Mutating a nanobody against a Bacillales alpha/beta hydrolase

Target, an alpha/beta hydrolase from Bacillales: MKLEILTVPSFWEIDLQQKYYQLYEGNKKLVVLFPGMNYPCNKSVLHFAGTSAMQSGFDLMALEYGYQAARTELDMNDLQRLVDDSYESVKQVIGKYDQVVFISKSLGTVIAGEVHQRLGISVKHLFLTPLKDTIHYINKWSGVVVYGTEDQMFNADWVSQMDTEIKVFEILHAKHSLETDDVKESVEILNQLVHIYMTFLNE

Starting nanobody, numbered sequentially along its chain: QVQLQESGGGLVQAGGSLRLSCAASGSIVSSAVSTWYRQAPGKQREWVATMTSFGSTNYASSVEGRFTLSRDNAKNTVYLQMNSLKPEDTAVYYCNLQRLAFEYWGQGTQVTVSS

Predicted structure:
Amino acid sequence: MKLEILTVPSFWEIDLQQKYYQLYEGNKKLVVLFPGMNYPCNKSVLHFAGTSAMQSGFDLMALEYGYQAARTELDMNDLQRLVDDSYESVKQVIGKYDQVVFISKSLGTVIAGEVHQRLGISVKHLFLTPLKDTIHYINKWSGVVVYGTEDQMFNADWVSQMDTEIKVFEILHAKHSLETDDVKESVEILNQLVHIYMTFLNE
Amino acid sequence: QVQLQESGGGLVQAGGSLRLSCAASGSIVSSAVSTWYRQAPGKQREWVATMTSFGSTNYASSVEGRFTLSRDNAKNTVYLQMNSLKPEDTAVYYCNLQRLAFEYWGQGTQVTVSS
Repeated sequence: MKLEILTVPSFWEIDLQQKYYQLYEGNKKLVVLFPGMNYPCNKSVLHFAGTSAMQSGFDLMALEYGYQAARTELDMNDLQRLVDDSYESVKQVIGKYDQVVFISKSLGTVIAGEVHQRLGISVKHLFLTPLKDTIHYINKWSGVVVYGTEDQMFNADWVSQMDTEIKVFEILHAKHSLETDDVKESVEILNQLVHIYMTFLNE
Repeated sequence: QVQLQESGGGLVQAGGSLRLSCAASGSIVSSAVSTWYRQAPGKQREWVATMTSFGSTNYASSVEGRFTLSRDNAKNTVYLQMNSLKPEDTAVYYCNLQRLAFEYWGQGTQVTVSS
């Protein structure tokens, strides 16, 4: 396994340090992780998604966002800049791969959808704790959807607008973090998520 | 404290057109999901159309091809152009804007389509 740091210019005038893991030369399978607004790829939900991807034989790109790299807050009027920077990062490596998977969290589900649309290639999606914007991409490309029953940013009534072929996993009592107030229950949820990741990645 | 004001409703003959407006009191339209719902008396509220924060649109099958969403970010206003109106389109139309956990509703505007 080789770790490479891809340096990518960003709108926030600080270079992105995108982590790119290559399991072996000539691998044709890639997972890209899209962080949440305040949920970088090294936090547990996305960290274990990345570990699951590599154990399933995928190369891995773990993105960071320019405002995260600059240690500042996101201005919601700059969402298109976030898409532009993420697209440029993925574009650098995407041409090597035949099978491309996006695993995305919260705000990242919206960014992943926009990046997919701009790339114009086939992408398989796992959407973790999607937002209302994300419904558009779920309806357009399908995917696997995971959300918590206590998530304040997702409304279960939006599920009625989804295609009937979409796999939806509802995590009982989980908040937007995919955690609860009980640490043991939260660890059990991570185990559940890893099962979902492995099934999704090996289909 | 974003407030939404719908306007443009009224009485129209079948086959006619109306343009609904949803004006926001703050600068939110460019970064929010904009949705129109409608509710006829005694019926459940139904989804009509959605525009993502990036401008992509989706429509309910009952209105697709007849209704068009648009926005003017400088005016903080979302529009619903309704053409080829049918009596079945008679309802109170509600504007909804949502950005992350923050959701805002208008008071609604009546649309009445006579045969």

All structures and binding outcomes described here were predicted computationally, not measured.

Design 1. V33D/S53H/F54H/L100Y changed all three binder loops. Val33 had packed against target Lys132 and Asp133, Ser53 had hydrogen-bonded to Asp133, Phe54 had lain against a largely nonpolar helical patch, and Leu100 had touched target Met37 and Met76. Together, these mutations were predicted to impair binding severely. No reliable pose emerged, and no single mutation could be blamed.

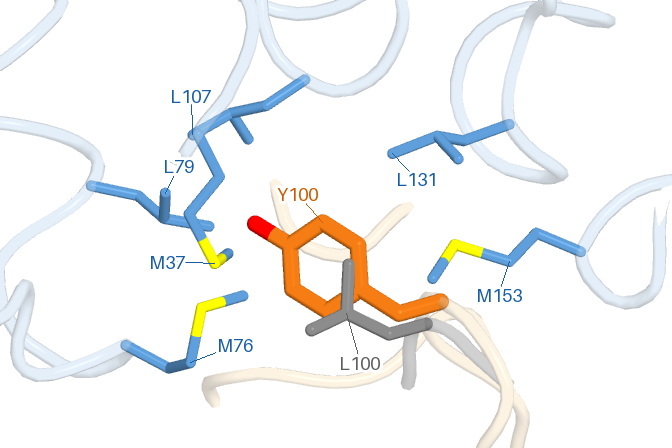
L100Y overlaid on the earlier pose near Met37, Met76 and Leu131, with the old side chain gray, the new one orange and target residues blue. These views use one predicted model apiece and draw its polar contacts as dashes; the text follows the consensus of the predictions, so the two can differ.

Design 2. S56Y replaced a small CDR2 residue that rested against target His136. The substitution enhanced predicted affinity and became the running best. Tyr56 hydrogen-bonded to target Glu114 and packed against Glu114, His136 and Tyr137, while binder Ala101 gained contact with Met153. The longer aromatic side chain probably reached surface that serine could not.

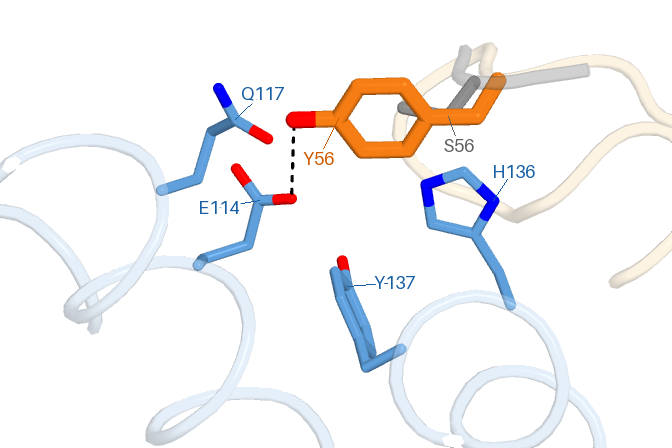
S56Y beside target Glu114, His136 and Tyr137.

Design 3. L100N altered the CDR3 leucine, which in the running best touched target Met37, Met76 and Leu131. The model rated this a strongly affinity-reducing change. It found no dependable pose, plausibly because a polar amide was a poor partner for these hydrophobic side chains.

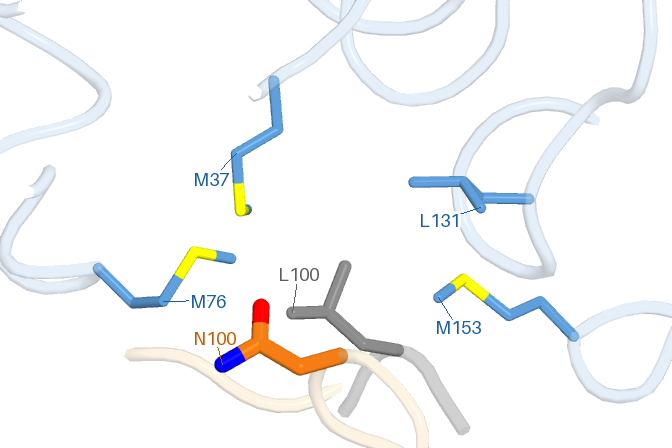
L100N overlaid on the earlier pose near target Met37, Met76 and Leu131.

Design 4. S53I/F54L/Y56R/A101G replaced the binder's contacts with target Asp133, the helical patch, the Glu114 and His136 surface, and Met153, respectively. Judged against the running best, the predicted effect on binding was a large reduction. The complex could not be modelled with confidence. Removing a hydroxyl and both aromatic rings from CDR2 may have been too much at once.

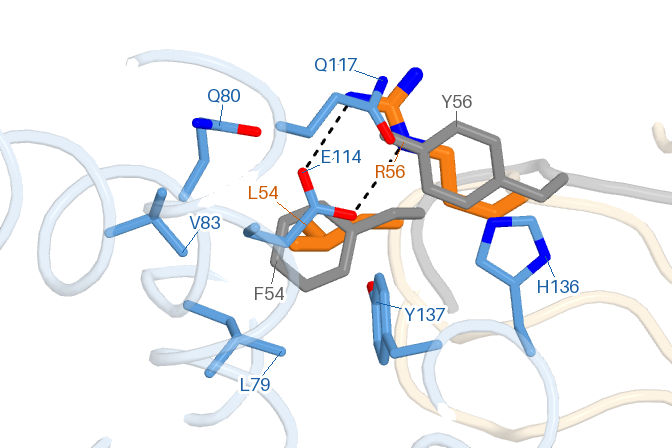
F54L and Y56R near target Leu79, Val83, Glu114 and His136.

Design 5. A101Q lengthened a CDR3 residue that touched target Met153. Predicted binding was on par with that of the running best, which was retained. Gln101 still packed against Met153, apparently adding little, and binder Tyr37 lost its hydrogen bond to target Lys132 without an evident net cost.

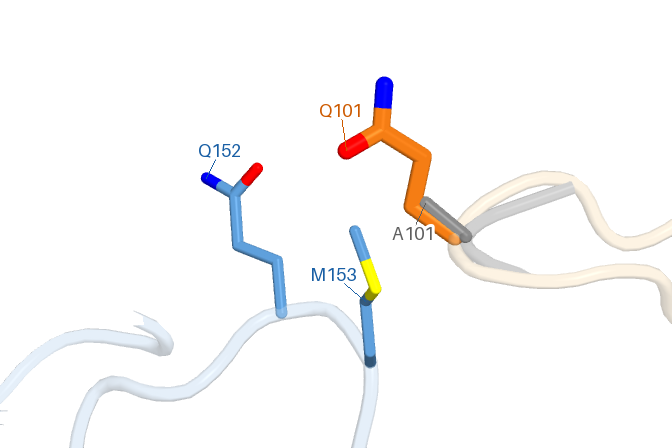
A101Q beside target Gln152 and Met153.

Design 6. F54R changed only the CDR2 ring that lay against target Leu79, Gln80, Val83, Val110 and Glu114. In this binder, the mutation was predicted to impair binding greatly. No credible pose remained. Although Glu114 offered an opposite charge, the patch's leucine and valines probably suited a nonpolar ring much better than a charged guanidinium group.

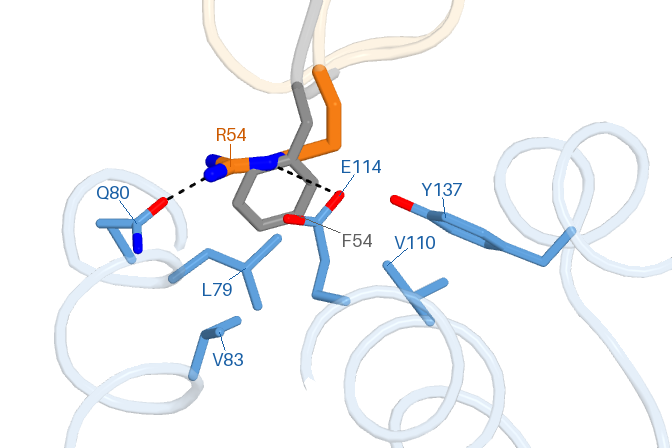
F54R among target Leu79, Gln80, Val83, Val110 and Glu114.

Design 7. S30D/Y56F altered two hydrogen-bonding binder residues: Ser30 had bonded to target Asn77, and Tyr56 to Glu114. The pair sharply reduced computed affinity. Asp30 only grazed Asn77, while Phe56 packed against Gln117 and His136 but lost Glu114 and Tyr137. The missing tyrosine hydroxyl was a plausible cause, though the new charge at position 30 could also have contributed.

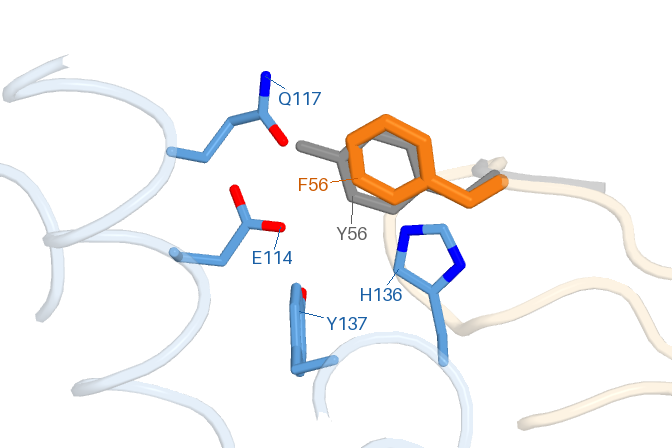
Y56F near target Glu114, Gln117, His136 and Tyr137.

Design 8. S53N/N96S exchanged polar residues in CDR2 and CDR3. Ser53 had bonded to target Asp133 through both backbone and side chain, and Asn96 had bonded to Lys132. The variant was modelled as a major loss of affinity. Asn53 kept only the backbone bond, Ser96 made no stable contact, and binder Gln98 lost Lys132. A new contact between binder Thr52 and Asp133 did not compensate, suggesting that these hydrogen bonds depended on side-chain length.

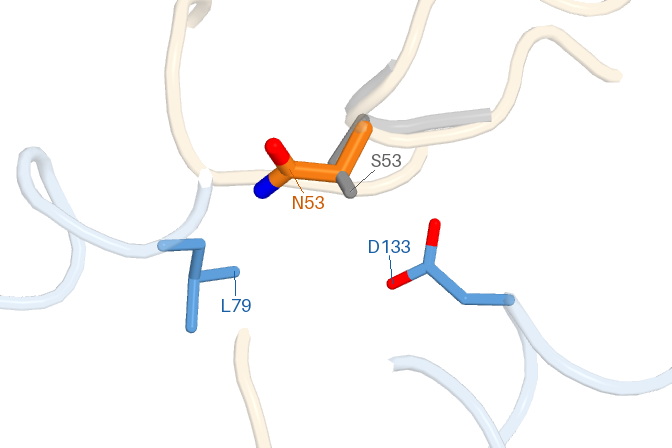
S53N beside target Leu79 and Asp133.

Design 9. Q98N/A101G shortened two CDR3 residues. Gln98 had packed against target Lys132 and Trp158, and Ala101 against Met153. The predicted effect was an improvement, and both mutations were carried into the new running best. Asn98 retained Lys132, Gly101 merely brushed Gln152 and Met153, and binder Glu103 formed a salt bridge with Lys132. The smaller residues may have let the loop settle around that lysine, but their separate effects were unresolved.

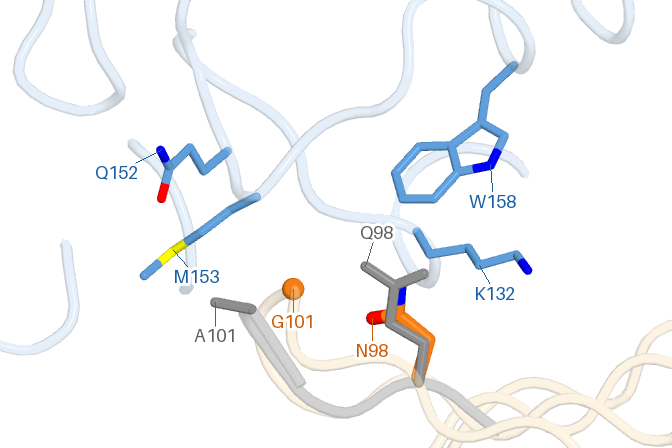
Q98N and A101G near target Lys132, Gln152, Met153 and Trp158.

Design 10. S31T/V33L/T35L/L100I changed binder residues that touched target Met76 (Ser31), Lys132 and Asp133 (Val33), Lys132 through a hydrogen bond (Thr35), and Met37 and Met76 (Leu100). Predicted binding was far weaker than that of the running best. No trustworthy pose was obtained. The leucines at 33 and 35 might have crowded Lys132 while depriving it of a polar partner.

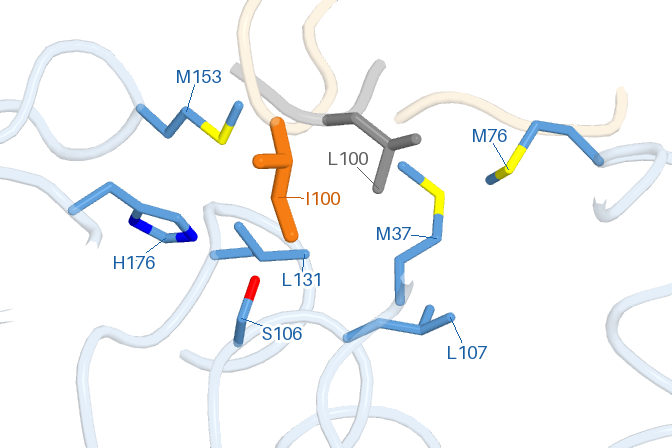
L100I overlaid on the earlier pose near target Met37, Met76 and Leu131.

Design 11. N98L placed a nonpolar side chain of similar size where binder Asn98 had packed against target Lys132. This mutation was predicted to impair binding substantially. Leu98 touched both Lys132 and Trp158, but binder Thr35, Tyr37 and Asn96 all lost their hydrogen bonds to the lysine. The added hydrophobic contact apparently came at the expense of a more valuable polar network.

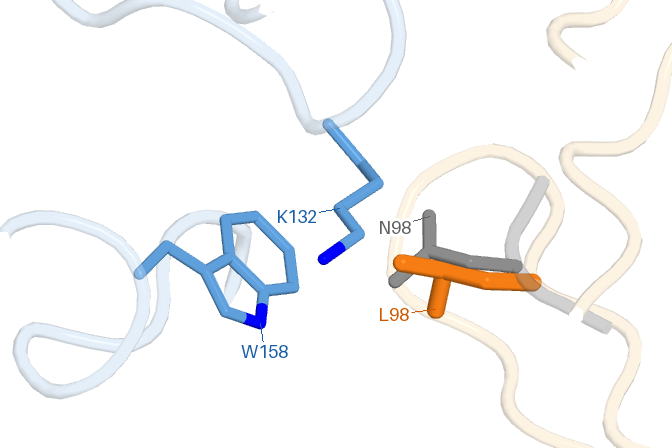
N98L beside target Lys132 and Trp158.

Design 12. S30G/F54Y/N58D/G101E altered binder Ser30 and Asn58, which bonded to target Asn77 and His136, along with Phe54 on the helical patch and Gly101 near Met153. The combination reduced predicted affinity. Gly30 lost its contact, Asp58 kept its bond, and Glu101 packed against Met153. Tyr54 bonded to Gln80 but lost Val83 and Val110, and the binder's Glu103 salt bridge disappeared. Poorer seating of the ring was one possible explanation.

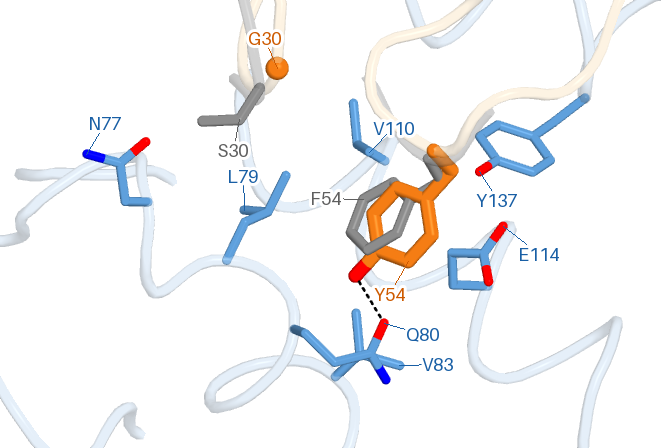
F54Y and S30G near target Asn77, Leu79, Gln80 and Val83.

Design 13. S53I/F54I/N58Y/L100K replaced the binder residues bonded to target Asp133 and His136, the ring on the helical patch, and the leucine against Met37 and Met76. This was computed to be a severely affinity-reducing change. The model could not place the binder reliably. A charge among methionines and an isoleucine facing aspartate both looked unfavorable, though neither was isolated.

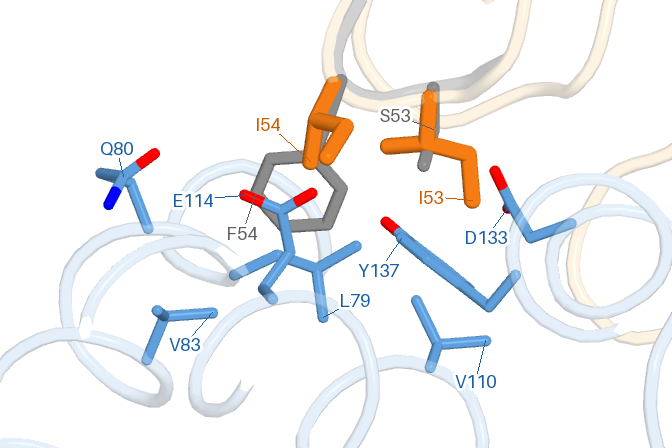
F54I and S53I overlaid on the earlier pose near target Leu79, Val83 and Asp133.

Design 14. S31T/Y56H/N58W/E103I changed the binder's contacts with target Met76, Glu114, His136 and Lys132, respectively. The expected effect on binding, relative to the running best, was a steep reduction. Thr31 added Asn77, His56 kept the Glu114 bond, and Trp58 packed against Ile135 and His136. Ile103 made no lasting contact, and Lys132 also lost its bonds to binder Thr35, Tyr37 and Asn96. As in design 11, disruption around the lysine was the likely problem.

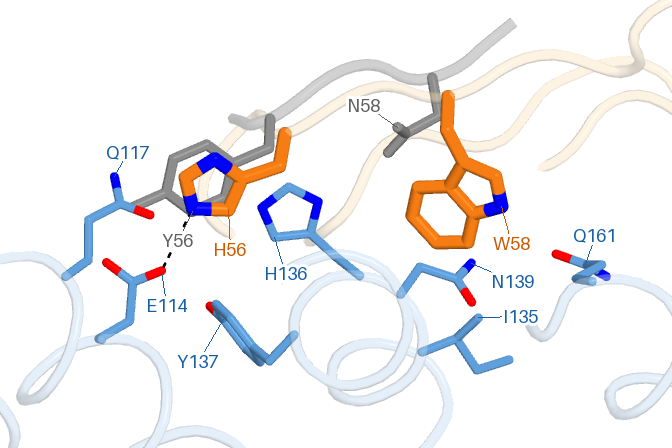
Y56H and N58W near target Glu114, Ile135, His136 and Tyr137.

Design 15. S31L/N96S/N98D/L100K mutated binder Ser31 and Leu100, which touched target Met76, and Asn96 and Asn98, which contacted Lys132. Modelled binding was much weaker than that of the running best. No convincing pose was found. N96S and L100K had each appeared in an earlier unfavorable combination, but the cause here remained unresolved.

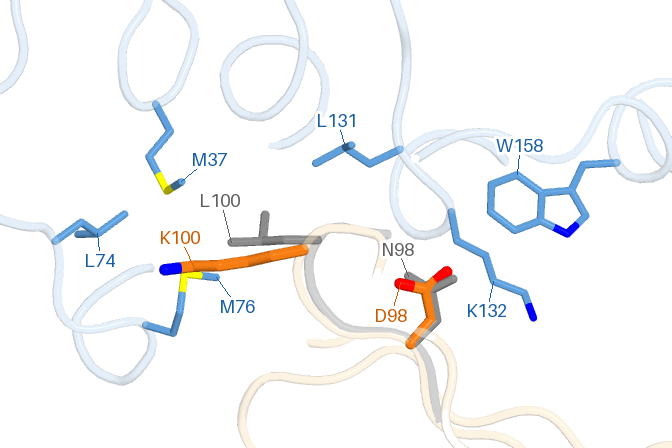
L100K and N98D overlaid on the earlier pose near target Met37, Met76 and Lys132.

Design 16. N58T shortened the CDR2 residue that hydrogen-bonded to target His136. It had no appreciable effect on predicted binding, and the running best stood. Thr58 made no persistent contact, suggesting that this bond contributed little.

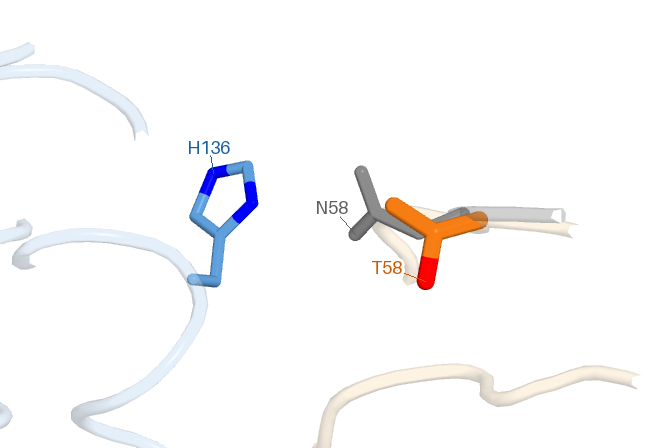
N58T beside target His136.

Design 17. L100I/G101D altered the CDR3 leucine against target Met37 and Met76 and the glycine that skimmed Gln152 and Met153. The pair was neutral with respect to predicted affinity and was not kept. Ile100 touched both Met37 and Met76 and also Leu131, Asp101 had no steady partner, and the binder's Glu103 salt bridge was lost. Position 100 thus seemed to accept another branched hydrophobe, making L100I an unlikely sole cause of the result in design 10.

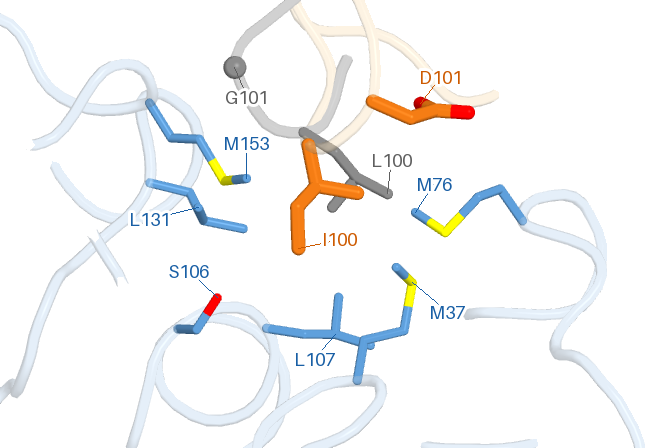
L100I and G101D near target Met37, Met76, Leu131 and Met153.

Design 18. S31T/S34A/Y56H/T57I changed binder Ser31, against target Met76, and Tyr56, bonded to Glu114, plus two residues without stable target contacts. The variant was predicted to enhance affinity and became the running best. Thr31 packed against Met76 and Asn77, while binder Ser30 lost its Asn77 bond. His56 bonded to Glu114 and packed against His136 and Tyr137. Ala34 and Ile57 remained out of contact, so the contacts did not clearly explain the gain. Sharing S31T and Y56H with design 14, this result pointed to N58W or E103I as the trouble there.

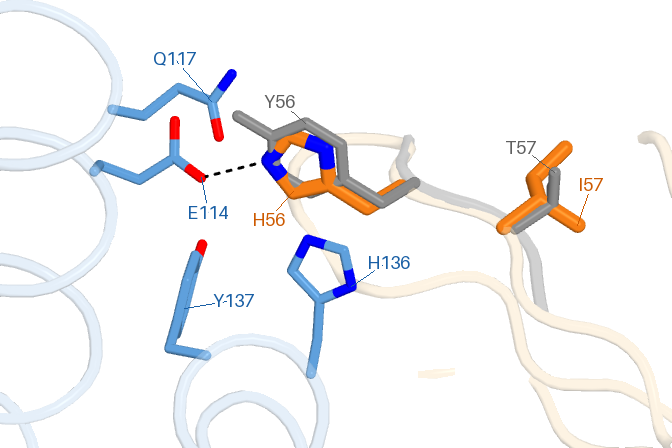
Y56H and T57I near target Glu114, His136 and Tyr137.

The best design overall was design 18, which carried S31T/S34A/S56H/T57I/Q98N/A101G relative to the start. It had a confidently modelled interface and far better predicted binding than the starting nanobody.

Final sequence: QVQLQESGGGLVQAGGSLRLSCAASGSIVSTAVATWYRQAPGKQREWVATMTSFGHINYASSVEGRFTLSRDNAKNTVYLQMNSLKPEDTAVYYCNLNRLGFEYWGQGTQVTVSS

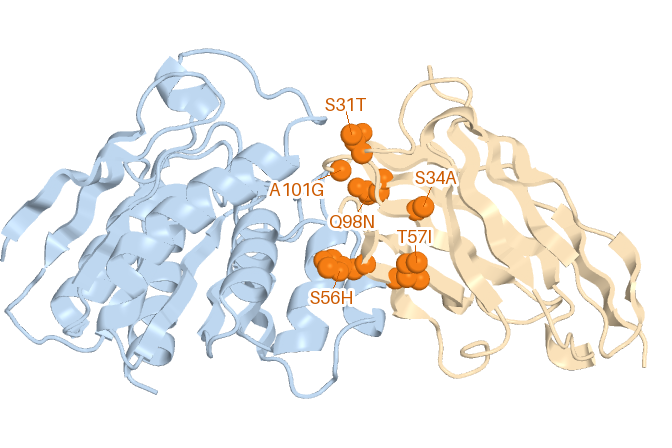
The final complex, with the target pale blue, the binder pale orange and side chains that differ from the start shown as orange spheres.

The predictions favored a binder that combined a polar network with two hydrophobic anchors. Target Lys132 was best served by hydrogen bonds from binder Thr35, Tyr37 and Asn96, with a small polar Asn98 alongside. The Glu103 salt bridge joined this network, although design 17 lost it without a net penalty. Binder Ser53 suited the neighboring target Asp133.

For the anchors, the predictions favored Phe54 against target Leu79, Val83 and Val110, and leucine or isoleucine at 100 against Met37 and Met76. At binder position 56 they favored a ring able to hydrogen-bond to Glu114 while packing against His136 and Tyr137, as tyrosine and histidine did. Positions 58 and 101 appeared more permissive. The changes to avoid were a charge at 54, polar or charged side chains at 100, and nonpolar replacements that disturbed the hydrogen bonds to Lys132.